# Changing a minibinder against a Methylosinus plasmid stabilization protein

The surface covered by the binder combined strands carrying valine and leucine, loops carrying aromatic side chains, and several arginines. It belonged to a plasmid stabilization protein from Methylosinus, which the 93-residue minibinder met mainly with its first two helices. All structures and outcomes here came from computation, with predicted interface quality standing in for measured affinity.

Target sequence: MARLVVTKLAEADLAGILAGVASEAGVGTAEKYCARFESFFDRLSVYPESYPTRPSLGSHIRVGVVFPYLVIYRHDAAEDMIGVLRILHGRRDITRDLLRA

Starting binder: MARRRRFGDLSSDEKLRLAALLFELYLLFKEFGGADREDLEATFRIIEDAIVEFLEDHGIDPDELIREIRRAYRNRDIDEYVRLARRVFRDYR

The predicted pose of the binder on its target:
Amino acid sequence: MARLVVTKLAEADLAGILAGVASEAGVGTAEKYCARFESFFDRLSVYPESYPTRPSLGSHIRVGVVFPYLVIYRHDAAEDMIGVLRILHGRRDITRDLLRA
Amino acid sequence: MARRRRFGDLSSDEKLRLAALLFELYLLFKEFGGADREDLEATFRIIEDAIVEFLEDHGIDPDELIREIRRAYRNRDIDEYVRLARRVFRDYR
Repeated sequence: MARLVVTKLAEADLAGILAGVASEAGVGTAEKYCARFESFFDRLSVYPESYPTRPSLGSHIRVGVVFPYLVIYRHDAAEDMIGVLRILHGRRDITRDLLRA
Repeated sequence: MARRRRFGDLSSDEKLRLAALLFELYLLFKEFGGADREDLEATFRIIEDAIVEFLEDHGIDPDELIREIRRAYRNRDIDEYVRLARRVFRDYR
């Protein structure tokens, strides 16, 4: 299984999402989303290259999904490591500037 | 190799990887009753692209499966999608 690291920026993304969900739909709903992200990270650790690369966003950048959010990550195959870079709403245009890459 | 591969030609690991993508799409179909149409569309395109890329990387022509997936999506028909997904793995059994 690959090691998965969530960057400070992605941590902030996730915290904002969960806080917004808790405010709009309640703590129980926010906990369900938290569990969905954790389950997704577990599956991604087993199959790091499930999603194709997006070269326009940078070397080894891939985009996964936890509906309605996108999980922007990279897989370093040599180190068997996943870096989760951003977690953004699916309608947002993703550009290289958003990724610090 | 000039011949296109079939789903049955995938290794056990490759079949599990495709099954994971098809499961993600199943989860999207479960959102049809309450989710915003534009959110669904954006997410559908991302998962669809992942399935196409997987199939092309493994030598499988994606056209027929993708047309059937798009039809099930347009119809908002989870049962149509489940029947389609079962056909994909029929030869594996």

Each mutant was compared with the parent sequence, meaning the best design up to that point.

## A42F/E53W

These two changes in helix 2 were predicted to strengthen binding greatly. A42 had only grazed target G90, whereas phenylalanine reached both G90 and L70. E53 had rested against target P52, and tryptophan added the neighboring Y51. Binder D49 also gained a salt bridge to target R54. Larger rings plausibly covered more nonpolar surface, although neither change was tested alone. This mutant became the parent sequence.

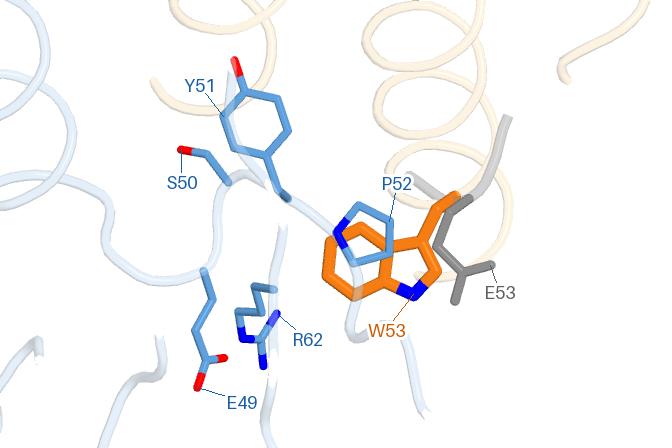
E53W beside target Y51 and P52, with the old side chain in gray, the new one in orange and target residues in blue. Only one of the repeated predictions is pictured each time, with dashes for its possible hydrogen bonds; only those that persist from model to model count as bonds in the text.

## D13E/E24M

Predicted binding was sharply reduced by this pair in helix 1. D13 had made only glancing contact with target Y47, while E24 lay against target F40 and formed a salt bridge with target R43. Methionine cannot supply that charge, a possible cause, but the mutant could not be placed reliably on the target. Both changes were dropped.

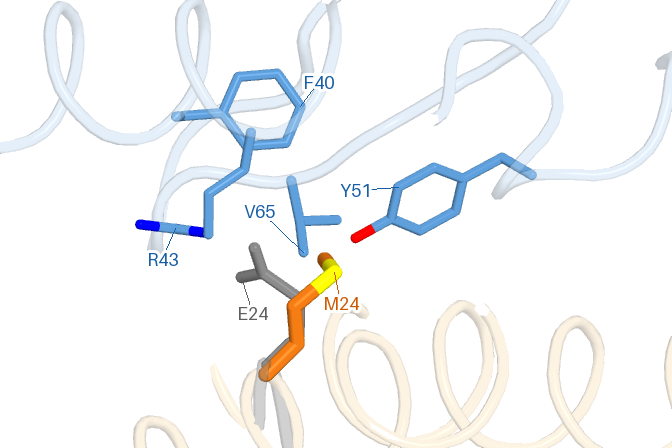
E24M near target F40 and R43, with the mutant overlaid on the earlier pose.

## I46V

Shortening this helix 2 residue was predicted to weaken binding. Both isoleucine and valine contacted V65 on a target strand. Valine has one carbon fewer and may have filled the space less snugly, though the contacts showed no difference. I46 stayed.

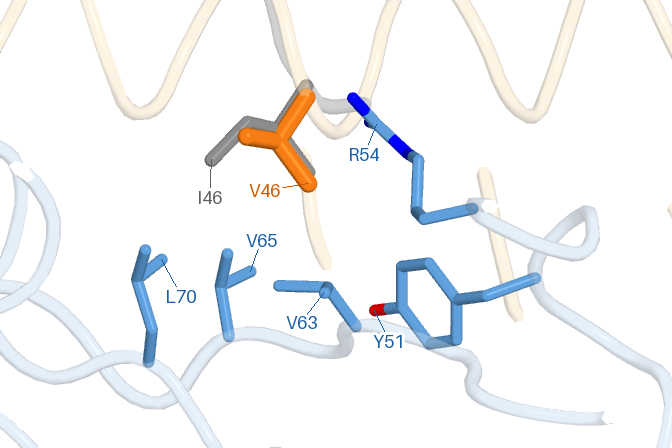
I46V among target V63, V65 and L70.

## D39F/I47W

With these two aromatics in helix 2, predicted binding fell steeply. D39 had sat against target F67 and P68 and paired with R91, and binder I47 had touched target V65. The modelling found no dependable arrangement for the mutant. Lost charge pairing or crowding could have been responsible, and neither change was kept.

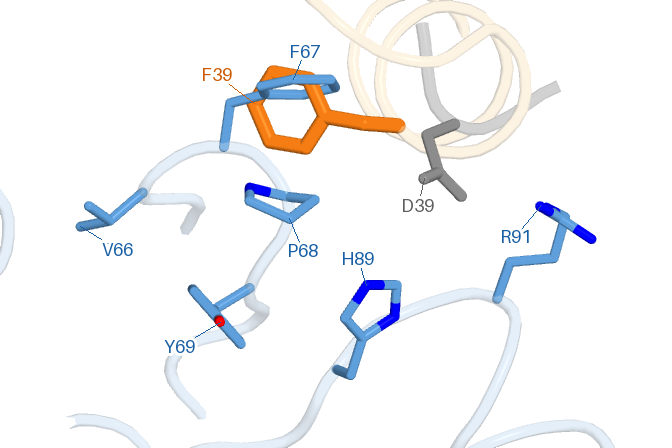
D39F near target F67, P68 and R91, superimposed on the earlier pose.

## R17K/E31R

This helix 1 mutant was predicted to bind much more weakly. R17 had leaned on target Y47, while lysine merely brushed target S50. At binder position 31, contact with target F67 survived, but the salt bridge to target R36 gave way to two positive charges close together. Repulsion was a likely contributor, though R17K may also have cost something. The parent sequence stood.

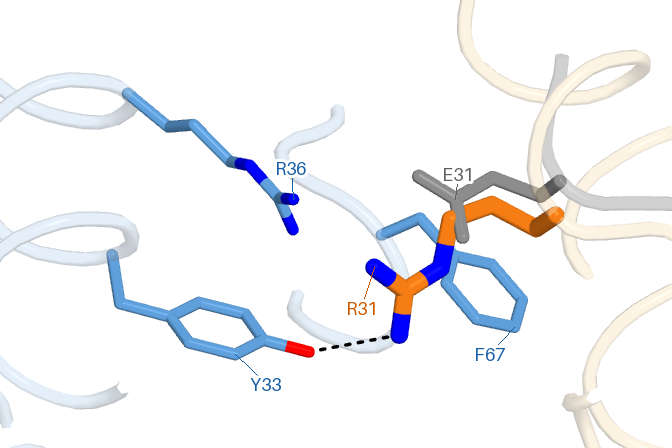
E31R beside target R36 and F67.

## F23D

A large drop in predicted binding followed F23D in helix 1. The phenylalanine had lain against target R43, and aspartate made no lasting contact with the target, despite its complementary charge. A short, charged side chain may have been a poor substitute for the ring, either at the interface or in supporting the binder's own helix. F23 was retained.

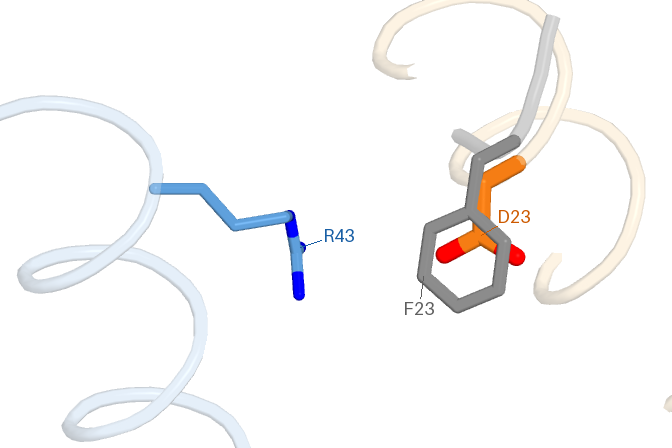
F23D next to target R43.

## L21F/D39V

Together, these changes were predicted to weaken binding substantially. In helix 1, residue 21 traded target S50 for Y51. In helix 2, V39 still touched target F67 and P68 and met R91, but without the salt bridge. The binder shifted, losing the contacts of L16 with target Y47 and of F23 and E24 with target R43. The damage thus seemed to spread along helix 1, and the mutant was discarded.

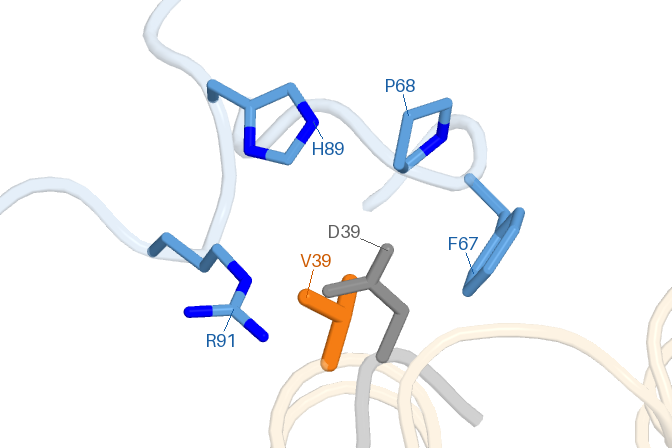
D39V with target F67, P68 and R91.

## D36S

Predicted binding was reduced by this change in the loop between helices 1 and 2. Binder D36 had formed a salt bridge with target R91, which the neutral serine hardly reached. The lost charge pair was the simplest explanation, and aspartate stayed.

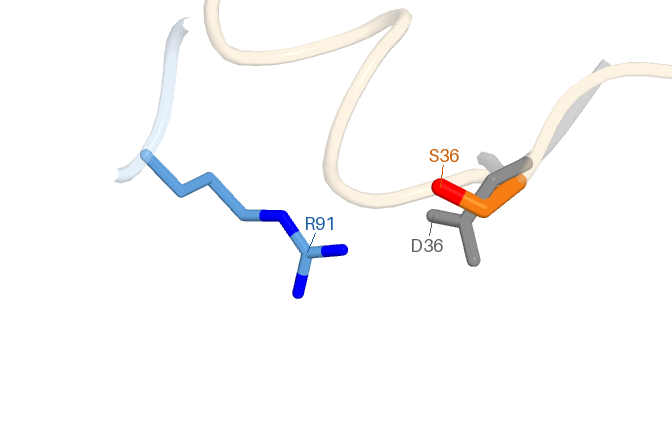
D36S facing target R91.

## L16N

Asparagine at this helix 1 position was predicted to strengthen binding. It preserved leucine's contact with target Y47 and added a hydrogen bond to it, suggesting that a polar amide suited this spot. Farther away, binder F42 gained contacts with target R96 and L99, while binder R45 came close to the like-charged R96, so the effect may not have been purely local. L16N joined the parent sequence.

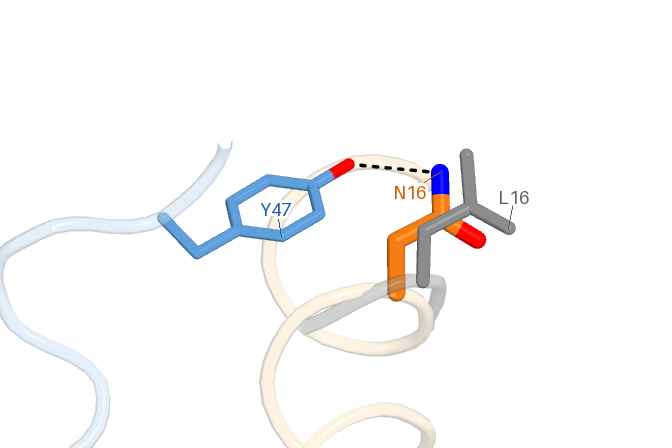
L16N alongside target Y47.

## L21P/L40A

This pair left predicted binding far weaker. L21 in helix 1 had contacted target S50 and Y51, and L40 in helix 2 had contacted target F67; neither replacement held on to the target. Binder N16 and F23 lost their partners too, although E24 gained target R36 and V65, and D13 hydrogen-bonded to target Y47. Lost leucine packing or a proline-distorted helix might explain the result. Neither change was carried forward.

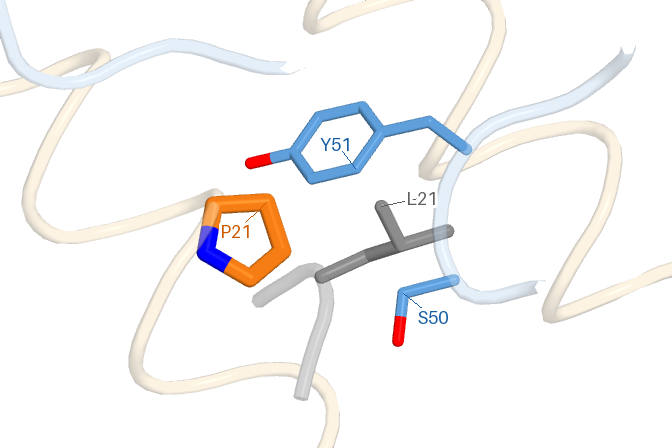
L21P near target S50 and Y51.

## E38D

Predicted binding was essentially unchanged by the shorter acid in helix 2. E38 had both rested on target R91 and formed a salt bridge with it, and aspartate kept only the contact. That bridge may have mattered little because other binder acids lay near the same arginine. The parent sequence kept E38.

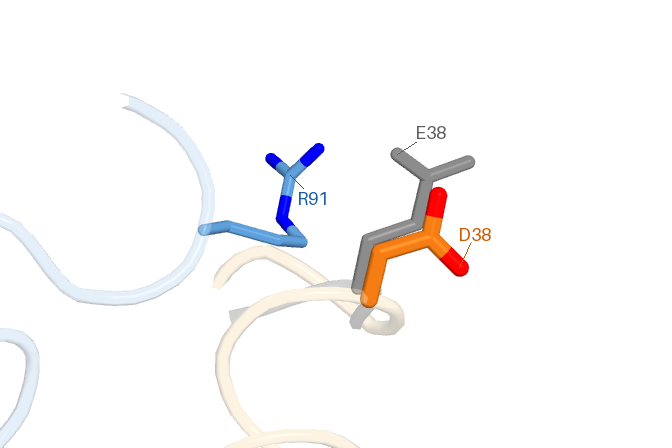
E38D beside target R91.

## A20P/L40H

Predicted binding was improved by this pair. A20 in helix 1 had skimmed target Y47 and S50, whereas proline settled against target R43. H40 in helix 2 gave up leucine's contact with target F67. Binder E24 gained a salt bridge to target R36 and contacts with V65 and V66, while N16 lost target Y47 and F23 lost target R43.

Helix 1 appeared to have reseated, but similar exchanges had accompanied L21P/L40A, so they could not explain the gain by themselves. The leucine contact at position 40 was apparently dispensable here. Both changes entered the parent sequence, with their separate contributions unknown.

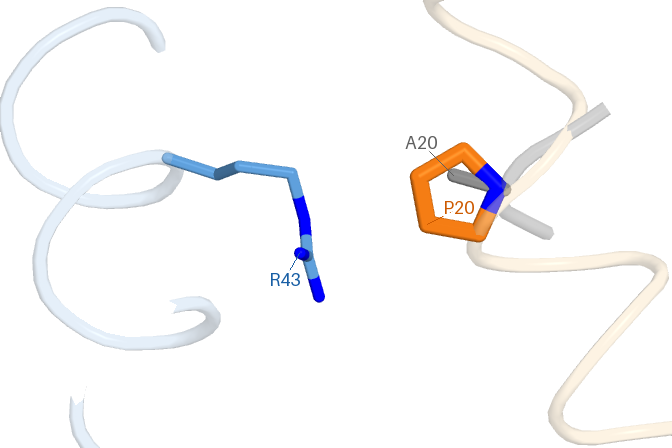
A20P near target R43, with the old binder overlaid on the new pose.

## L28M/D39N

These changes made no appreciable difference to predicted binding. Methionine in helix 1 met target F67 just as leucine had. By now D39 in helix 2 lay against target G90 and hydrogen-bonded to the backbone of R91, and asparagine preserved both interactions while also leaning on R91. Binder H40 picked up target F67 as L27 and T43 lost it, and E24 lost target V65. A backbone hydrogen bond needs no charge, which may explain why the amide was tolerated. The parent sequence was left as it was.

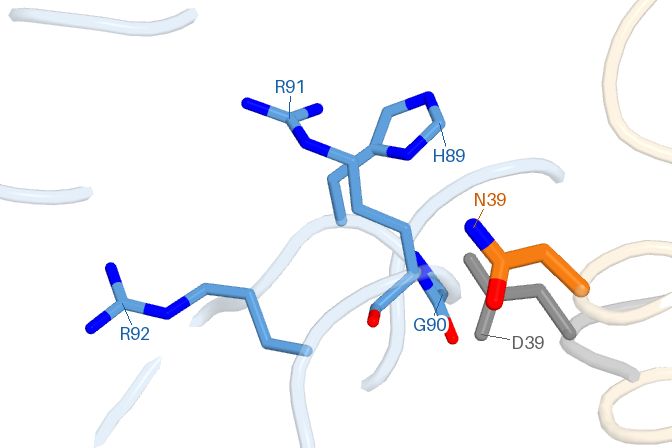
D39N next to target G90 and R91.

## F42Y/W53V

Predicted binding stayed about level with this helix 2 pair. Tyrosine kept phenylalanine's contacts with target L70 and R91 but lost I94. W53 had covered target Y51 and P52 and hydrogen-bonded to the backbone of E49, whereas valine only skirted that loop. Binder D49 moved its packing from target R54 to P52, and E24 lost target V65. The contacts did not explain why these losses cost so little, but tryptophan appeared not to be essential in this setting. Neither change was adopted.

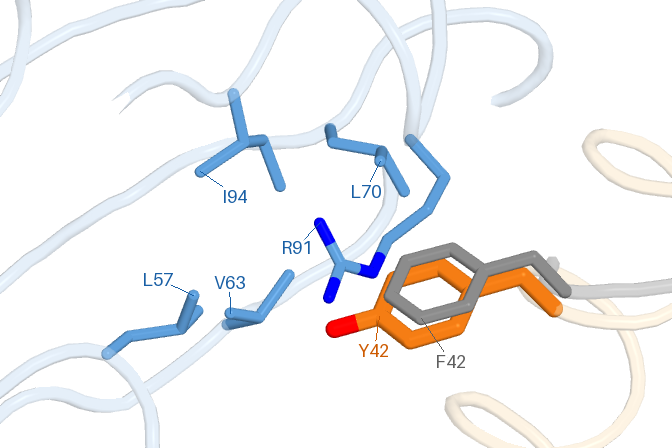
F42Y among target L70, R91 and I94.

## E24Y/L28F

This helix 1 pair was predicted to weaken binding severely. E24 had formed a salt bridge with target R36, touched V65 and V66, and hydrogen-bonded to the backbone of F67, while binder L28 lay against F67. No trustworthy complex emerged for the mutant. As with D13E/E24M, losing the glutamate was a plausible cause, though two bulky rings could also have crowded the site. Both changes were set aside.

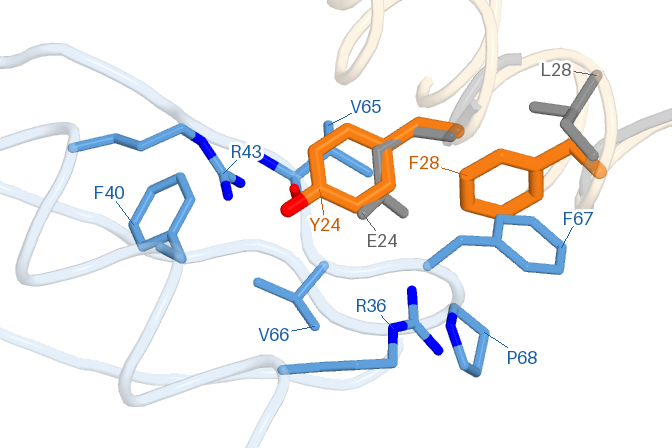
E24Y/L28F near target R36, V65, V66 and F67, with the mutant placed on the earlier pose.

## P20S/I46F

A steep decline in predicted binding came with these changes. Serine in helix 1 gave up proline's contact with target R43 and only brushed Y47 and S50. In helix 2, phenylalanine kept isoleucine's target partners, V63 and V65, and added R54 and L70. The binder shifted: N16 and F23 recovered their earlier contacts, while E24 lost target R36, V65 and V66. The larger ring may have pushed the binder aside, or removing proline may have undone the seating of helix 1. The parent sequence remained.

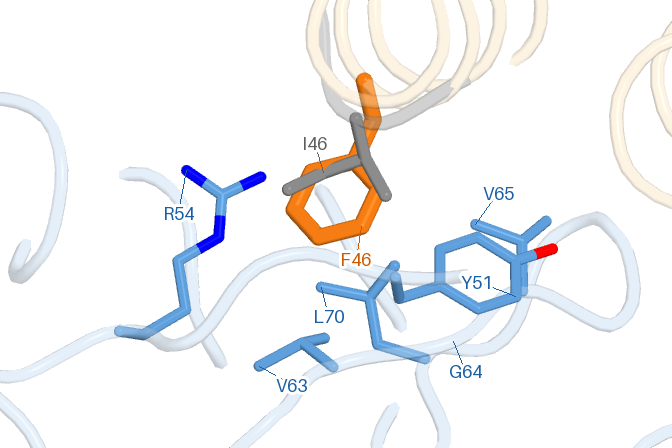
I46F among target R54, V63, V65 and L70.

## L27I

Predicted binding was greatly reduced by this isomeric swap in helix 1. Both side chains touched target F67, and binder A35 and H40 even gained contact with it, while E38 gained packing on target R91. The contacts therefore did not account for the drop. Isoleucine branches closer to the backbone and may have fitted the helix less well. L27 stayed.

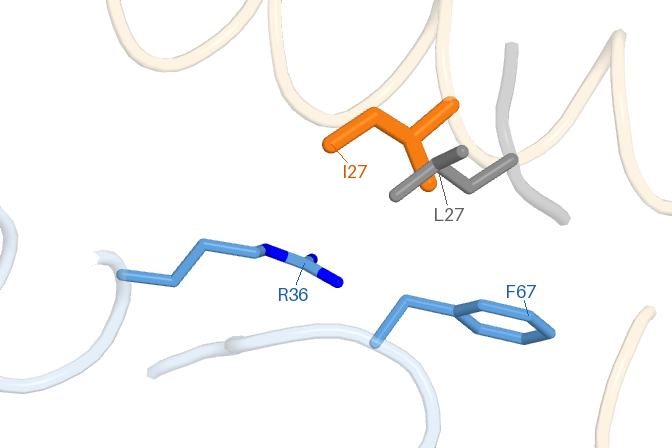
L27I beside target R36 and F67.

## L27W

Tryptophan at the same position was also predicted to bind far more weakly. It kept leucine's contact with target F67 and reached R36 as well. The ring may have been too bulky, and together with L27I this suggested that the position needed leucine's particular shape. The change was rejected.

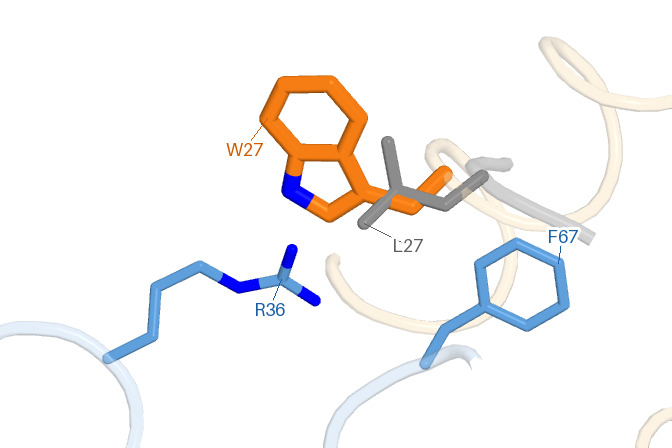
L27W beside target R36 and F67.

## The final design

The best design carried L16N/A20P/L40H/A42F/E53W. It was predicted to bind far better than the starting binder, with a confidently modelled interface.

Final sequence: MARRRRFGDLSSDEKNRLAPLLFELYLLFKEFGGADREDHEFTFRIIEDAIVWFLEDHGIDPDELIREIRRAYRNRDIDEYVRLARRVFRDYR

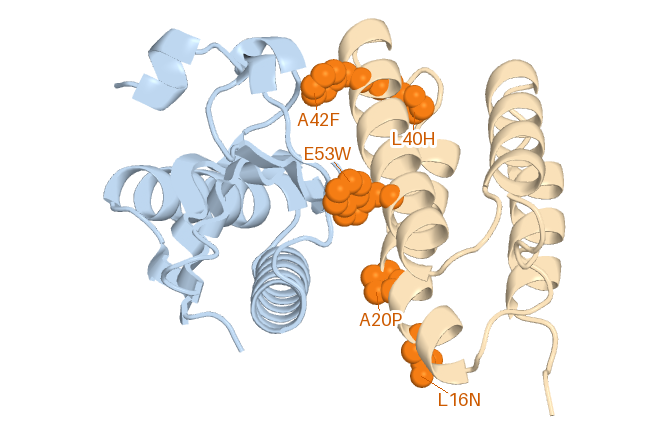
The whole final complex, with the target in pale blue, the binder in pale orange and side chains that differ from the start as orange spheres.

## What this target wants from a binder

The predictions favored well-fitted nonpolar side chains over target V63, V65, F67 and L70. Binder L27, L28, T43, I46 and I47 covered much of this patch, with leucine preferred at 27 and isoleucine over valine at 46. An aromatic at 42 reached target L70 and R91. L21, A50 and W53 met target Y51, though valine at 53 was tolerated alongside F42Y.

Around that patch, the predictions favored acids facing the target's arginines: E24 near R36, D49 near R54, and D36 near R91, where either acid served at 38. Position 39 accepted aspartate or, with L28M, asparagine. N16 was favored over leucine, and P20 with H40 as a pair, although N16 no longer touched the target in the final model.

The models argued against aspartate at 23, serine at 36, and isoleucine or tryptophan at 27. Evidence from paired changes also discouraged removing E24 or L21, placing a positive charge at 31 beside target R36, and putting nonpolar residues at 39 or large rings at 46 and 47. Fit appeared to matter more than the number of target residues touched.